# Fitting a minibinder to GTPase Era

The surface this binder covers on GTPase Era, from Lactobacillus delbrueckii subsp. bulgaricus, combines helices, loops and a strand. Lysines and arginines surround its hydrophobic side chains, and the 74-residue minibinder meets them mainly with its second and third helices. All structures and binding outcomes here are predictions from computer-built interfaces, not measurements.

Target sequence: MGQTSKHKSGFVALVGRPNVGKSTLMNRLIGQKVAITSAKPQTTRNKISGIYTEDDMQVVFVDTPGIFKSHSDLDEYMDKASLSSLKDVDLVMFMVDAKEAGKGEEYVAGLLKDLDIPVFLVINKIDQVHPNELLPIIDSYQAVGKFAEFLPISARQGNGVDDLLKTLKDYLPEGPQYYASDEITDRPEYFVVAEMIREQILRLTDQEVPHSTAVWVDQMNQRINGKLQIDATIFVEKDGQKRIIIGQRGSMIKQIGMRSRKEIENLLGEKVNLKLWVKVRRDWRQDPAFLKSIGYDKKEL

Starting binder: MTFLEKIALMKRLLREAEALPDEEAYDVADALTQRFIHLIFDTDDPEVEEEAAQFDAMYNDLMEKKGFYNDKWR

Predicted complex (target, then binder):
Amino acid sequence: MGQTSKHKSGFVALVGRPNVGKSTLMNRLIGQKVAITSAKPQTTRNKISGIYTEDDMQVVFVDTPGIFKSHSDLDEYMDKASLSSLKDVDLVMFMVDAKEAGKGEEYVAGLLKDLDIPVFLVINKIDQVHPNELLPIIDSYQAVGKFAEFLPISARQGNGVDDLLKTLKDYLPEGPQYYASDEITDRPEYFVVAEMIREQILRLTDQEVPHSTAVWVDQMNQRINGKLQIDATIFVEKDGQKRIIIGQRGSMIKQIGMRSRKEIENLLGEKVNLKLWVKVRRDWRQDPAFLKSIGYDKKEL
Amino acid sequence: MTFLEKIALMKRLLREAEALPDEEAYDVADALTQRFIHLIFDTDDPEVEEEAAQFDAMYNDLMEKKGFYNDKWR
């Protein structure tokens, strides 16, 4: 009986630093009724990161690569190009870390302030701060940005995630279910796994390979001997950085792989065989053609 | 082939790559390093780790000798 005229559907951009917990949130949502297929994005020019579907709401999460840049004149150019990815979205979720605030977050908050669509401030990792610290954090972001809602969450523990979903429903427009359950892509899991690997790299290398590292999941759609096969590529800008990632006697890459596999298995609930590649792509952060190629023609990498 | 036999072959190929033109030597070293990464993921064998240390040293020697850690080599 009649859900079609009251159904909410919208495109939501999830914006935030690579280590803010975007992948953790997406994986938790996957466990809450996200259907994933290899469907092509037919109603938006942005890459679809994941689709959350429930009886009367569908949220299509889209990828917004490159918004967090701060190191050069080309970073300003990339920031403007990244904002164009927001033309087709109904809402922006700006994710920040409860314990870490910086000039990059203030800059992005300022860019988002001029949008004609709702922006949610999603404050993640509240399990790592005292509750008395939340109001000052909210106040500090209110001073630099314009936000429709403030949503304290712990993506890891799940606190506040149900409230986030309920609030999203209030802001999403009426619309049909844009993607059938059998057309939904696996990209939320690809994104979560890539970010989990990148997080281990940042932790283990003590920021010696700072924001010049990207991780891309090449495939994770096969199971062999009961193990999910995951192929991922770590991109760095220089051979010296590749050396740091591999480490003496291969010790660093082995630690990265082992810790990543363990976290991925805990998150997905199944055994994983993880294969990693490390490739040098000089100045990939400042190469628009390369950035487009990993969104369009990944087969040849 | 065993892990030890694979590493032995990789060390030989890396040594032979020194005589190649720089772009080809780099590509061989890169491919061998990728295979090395995959080999060390699923083993804790101390003998394999000892051979891995030798491969790692040979790889570094090649990269330094050819100047491949300097971005301007190509």

Each round mutates the binder and compares the variant with the current lead, the best design so far.

## Round 1: Y26N

Is Y26N a gain-of-affinity mutation?

Result: No, predicted affinity falls sharply. Tyr26, in the binder's second helix, lies against target Asp239 and hydrogen-bonds to it. With asparagine, no reliable binding mode emerges. The smaller side chain probably cannot match the ring's reach or packing.

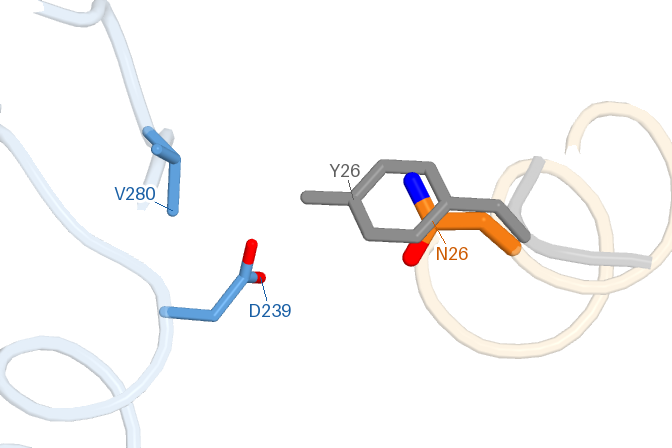
Y26N on the earlier pose near target Asp239 and Val280, with the old side chain gray, the new one orange and target residues blue. In every panel, a dashed line is a polar contact in that particular model; the text goes by what most predictions agree on, which may be fewer bonds.

## Round 2: F3D

Does the F3D variant hold the target more tightly?

Result: Seemingly yes; predicted binding improves, and F3D is carried forward. Neither residue at this first-helix position keeps contact with the target, and binder Asp44 loses its salt bridge to target Lys254. The contacts do not explain the gain.

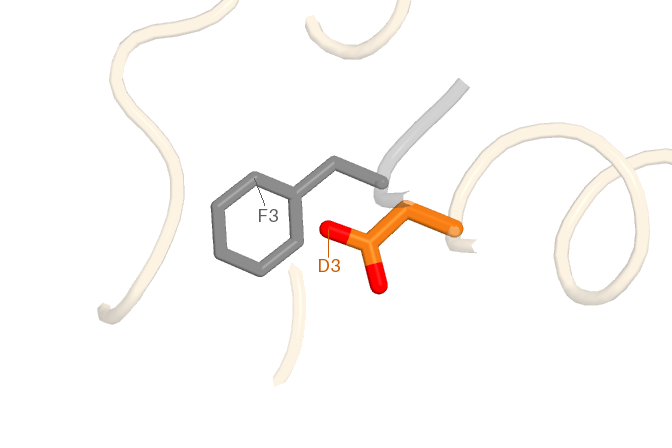
F3D, with no target residue close enough to draw.

## Round 3: N60D

Would N60D be worth keeping for binding?

Result: Not especially; predicted binding barely changes, and the lead stands. In the third helix, Asn60 rests against target Arg243, whereas aspartate forms a salt bridge with it. Binder Asp56 already pairs with that arginine, so further charge may add little.

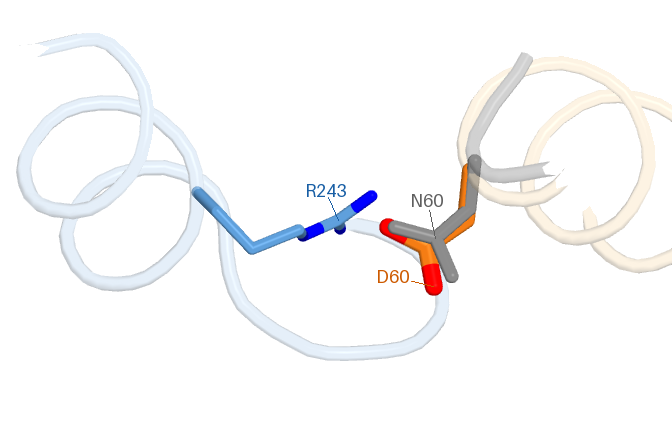
N60D beside target Arg243.

## Round 4: D30P, I40V, E49A, A53V

Does binding survive D30P, I40V, E49A and A53V intact?

Result: No, it is predicted to weaken greatly, and the binder finds no convincing placement. In the lead, Asp30 and Glu49 pair with target Lys242 and Lys254, while Ile40 and Ala53 touch target Gly250 and Arg249. Both acids disappear and proline may disrupt the second helix, but no single cause is isolated.

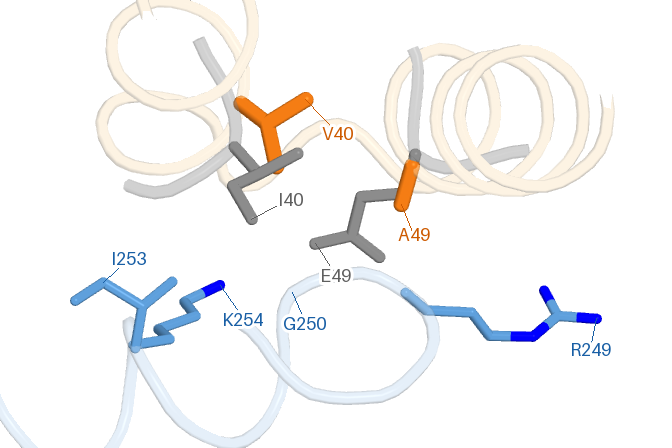
I40V and E49A on the earlier pose, near target Arg249, Gly250, Ile253 and Lys254.

## Round 5: F68Y

What is F68Y likely to do to binding?

Result: Likely very little, so it is not kept. Binder loop residue Phe68 only grazes target Asp239 and Arg282, and tyrosine just brushes Asp239. The added hydroxyl apparently finds no useful partner.

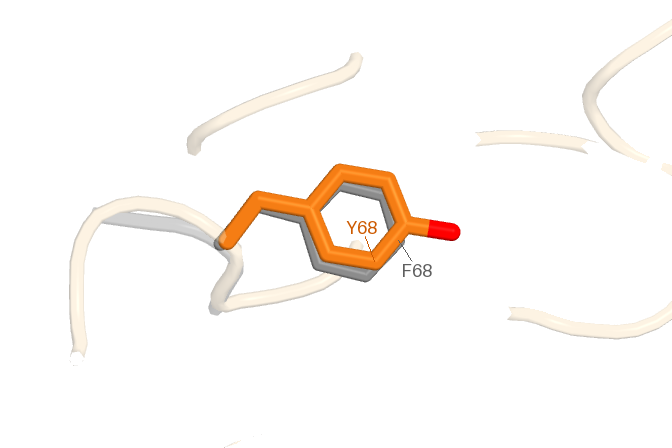
F68Y, with no target residue near enough to show.

## Round 6: D30E, Q34M, F41L, D56K

Do D30E, Q34M, F41L and D56K leave binding unchanged?

Result: No, predicted binding drops steeply, with no dependable pose. The lead's Asp30 pairs with target Lys242, Gln34 hydrogen-bonds to the Val278 backbone, and Phe41 covers Lys254 and Gly257. Replacing Asp56 puts a positive charge where an acid engages target Arg243 and Arg249. Repulsion is plausible, though the other mutations may contribute.

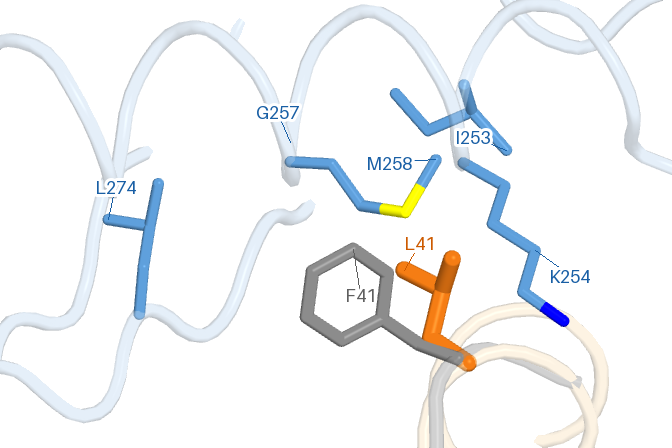
F41L on the earlier pose, near target Ile253, Lys254 and Gly257.

## Round 7: D30E, I37A, H38V, F41H

Do D30E, I37A, H38V and F41H together raise affinity?

Result: No, computed affinity is far lower, and the binder's position becomes uncertain. In the lead, Ile37 nestles among target Ile246, Ile253 and Val278, while His38 lies along Lys275 and Trp277 and hydrogen-bonds to the Leu276 backbone. Shrinking both may hollow out the interface, but the changes at Asp30 and Phe41 could also matter.

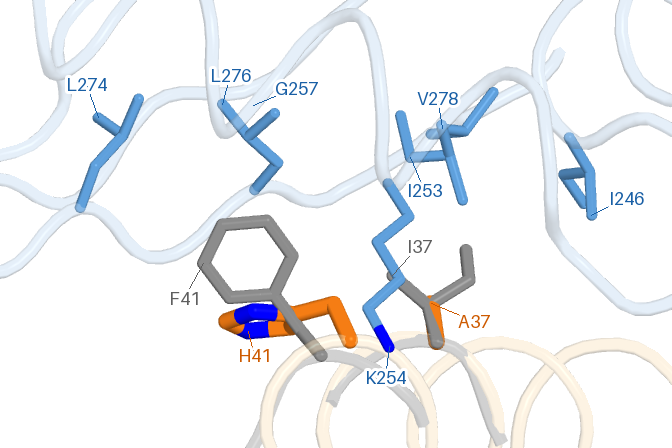
F41H and I37A on the earlier pose, near target Ile246, Ile253, Leu276 and Val278.

## Round 8: Q34N

Does the Q34N variant grip more tightly?

Result: Seemingly not; its predicted grip loosens. Both amides, on the second helix, lie against target Trp277 and hydrogen-bond to the Val278 backbone, so the contacts do not explain the decline. Shorter asparagine may reach the strand less comfortably.

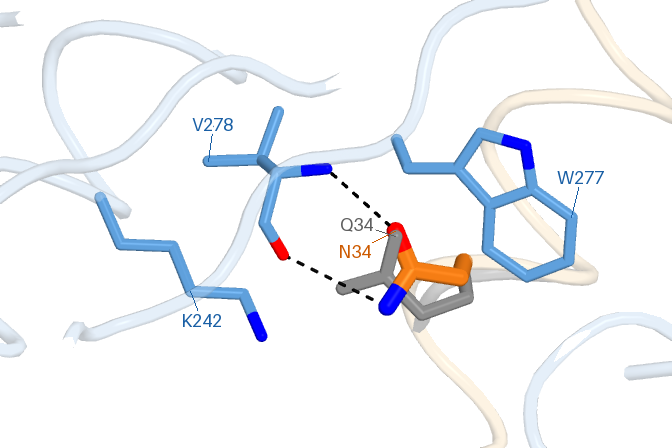
Q34N near target Lys242, Trp277 and Val278, with the old binder laid onto the new pose.

## Round 9: T33I, D42E, N60D, K65E

Would T33I, D42E, N60D and K65E be worth keeping together?

Result: Yes, predicted binding improves, and all four enter the current lead. Thr33, in the second helix, only skims target Lys242 and Ile246, whereas isoleucine settles against Ile246. Asp60 again pairs with target Arg243, and positions 42 and 65 have no lasting contact before or after. Since N60D alone changes little, the new hydrophobic packing is a plausible contributor, though it is not tested separately.

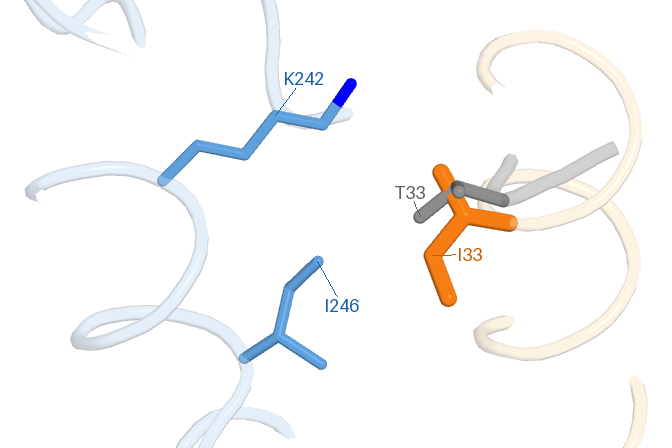
T33I beside target Lys242 and Ile246.

## Round 10: F36L

Does binding survive F36L intact?

Result: No, modelled binding weakens greatly. Phe36, in the second helix, covers target Arg249 and Gly250, but leucine holds no stable contact. Binder Phe41 also loses touch with target Gly257. Glycine leaves the backbone exposed, which a broad ring probably covers better than leucine can.

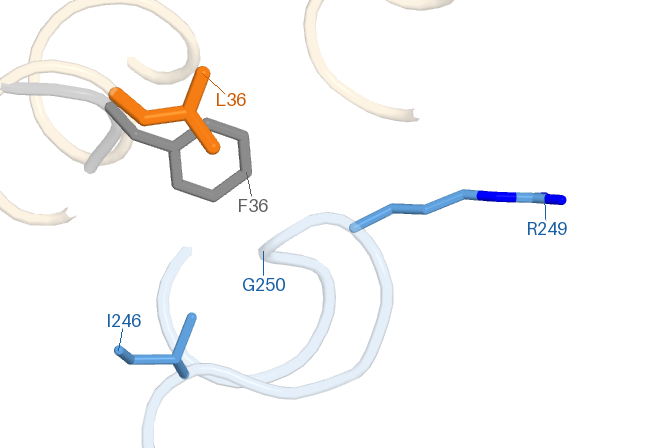
F36L near target Ile246, Arg249 and Gly250.

## Round 11: Y26V, H38W, I40Y, Y69R

What are Y26V, H38W, I40Y and Y69R likely to do to binding?

Result: Likely diminish it severely; no credible complex emerges. The lead's Tyr26 contacts target Asp239, and Tyr69 contacts Asp239 and Arg243. Both rings disappear, while bulkier residues replace His38 at the target strand and Ile40 beside Gly250. Lost packing and crowding are both possible causes.

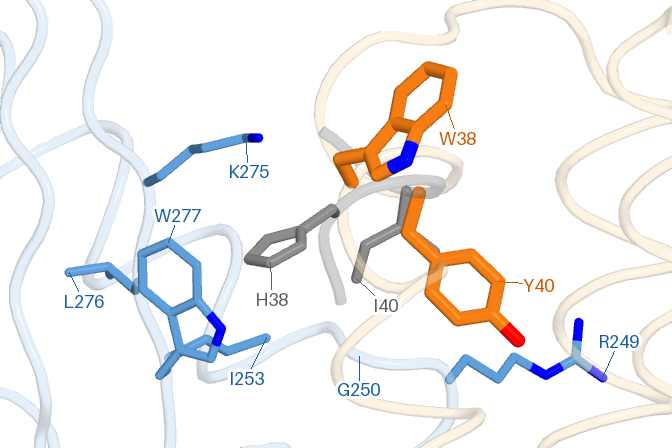
H38W and I40Y on the earlier pose, near target Gly250, Lys275 and Trp277.

## Round 12: F41H, A53M, D60P, Y69W

Do F41H, A53M, D60P and Y69W leave binding unchanged?

Result: No, predicted binding falls a long way, without a settled pose. Polar histidine replaces the ring covering target Ile253, Lys254 and Gly257. Proline removes the Asp60 salt bridge and may kink the third helix, while larger residues at 53 and 69 could crowd target Arg249 and Asp239. These effects cannot be separated.

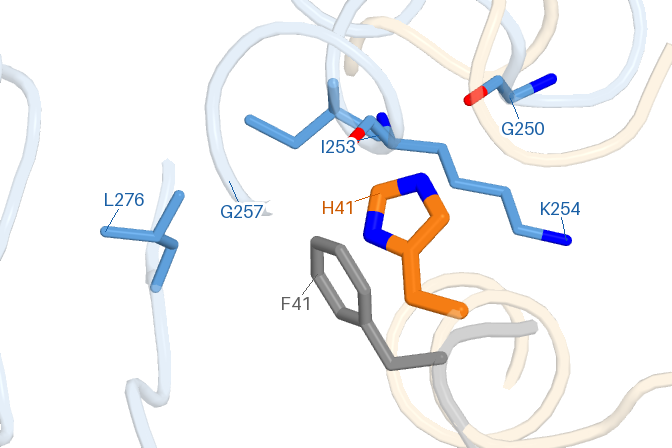
F41H on the earlier pose, near target Ile253, Lys254 and Gly257.

## Round 13: F41M

Is F41M a gain-of-affinity mutation?

Result: Yes, predicted affinity improves, and the variant becomes the current lead. Phenylalanine rests on target Ile253, Lys254 and Gly257, whereas methionine packs against Leu276 in the strand. The binder's Thr43 backbone gains a hydrogen bond to target Lys254, and Glu50 gains a salt bridge to Arg249. Binder Phe36 loses contact with Arg249, and Ile40 with Gly250. Methionine's flexibility may let the interface settle more favorably.

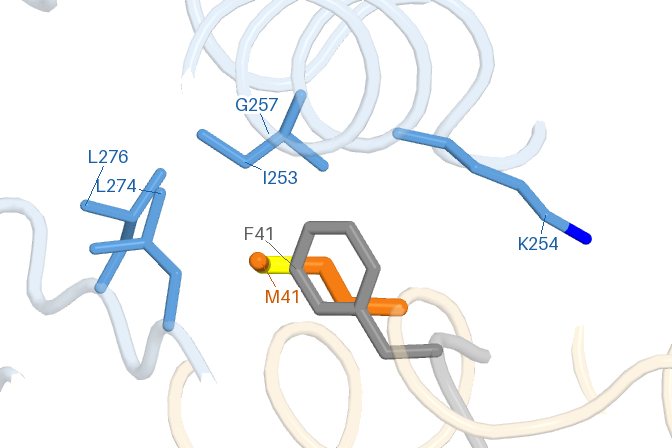
F41M among target Ile253, Lys254, Gly257 and Leu276.

## Round 14: Y26L, I37A, M41V, E50D

Does the variant with Y26L, I37A, M41V and E50D hold on more tightly?

Result: Seemingly not; its predicted grip is far looser, with no trustworthy pose. Every side chain shrinks, putting at risk the Tyr26 hydrogen bond to target Asp239, the hydrophobic packing of Ile37 and Met41, and the Glu50 pairing with target Arg249. Their individual shares are unknown.

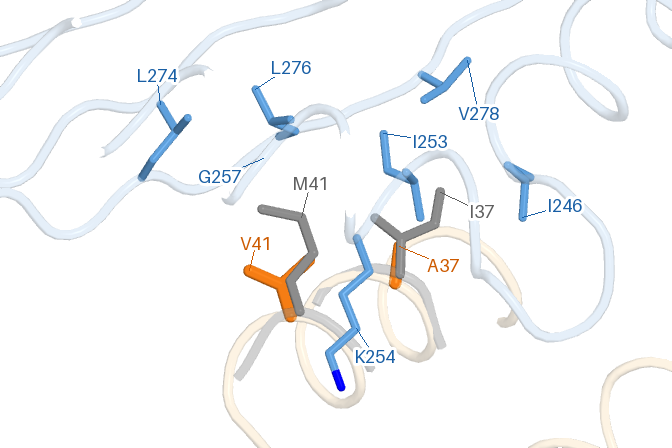
M41V and I37A on the earlier pose, near target Ile246, Ile253, Leu276 and Val278.

## What the target wants

The best design comes from round 13 and carries F3D, T33I, F41M, D42E, N60D and K65E. It is predicted to bind far better than the start, with a confidently modelled interface.

Final binder: MTDLEKIALMKRLLREAEALPDEEAYDVADALIQRFIHLIMETDDPEVEEEAAQFDAMYDDLMEEKGFYNDKWR

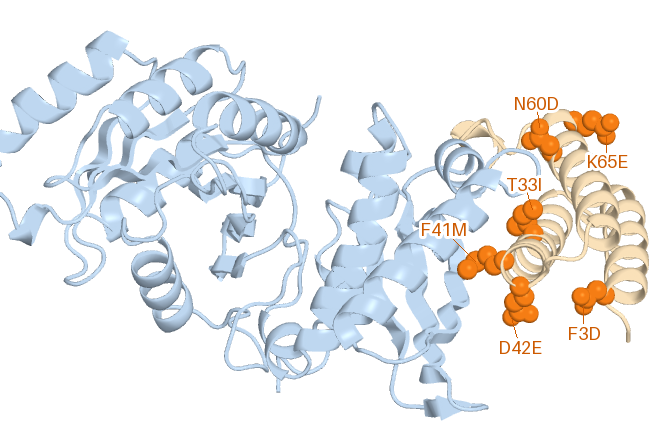
The final complex, with the target pale blue, the binder pale orange and side chains changed from the start as orange spheres.

The predictions favor a hydrophobic center on the binder's second helix: Ile33 and Ile37 against target Ile246, Phe36 over Gly250, and flexible Met41 against Leu276. Binder Gln34 and His38 supply hydrogen bonds to the target strand's backbone, and Tyr26 and Tyr69 cover Asp239.

Around that center, the favored design places acids opposite the target's positive charges: Asp30 at Lys242, Glu49 at Lys254, Glu50 at Arg249, and Asp56 and Asp60 at Arg243. An added salt bridge alone need not improve predicted binding.

The clearest mutations to avoid are Y26N, Q34N and F36L, each a smaller side chain that lowers predicted binding by itself. Helix prolines, lysine at 56 and alanine at 37 also look unfavorable, though they appear only alongside other mutations.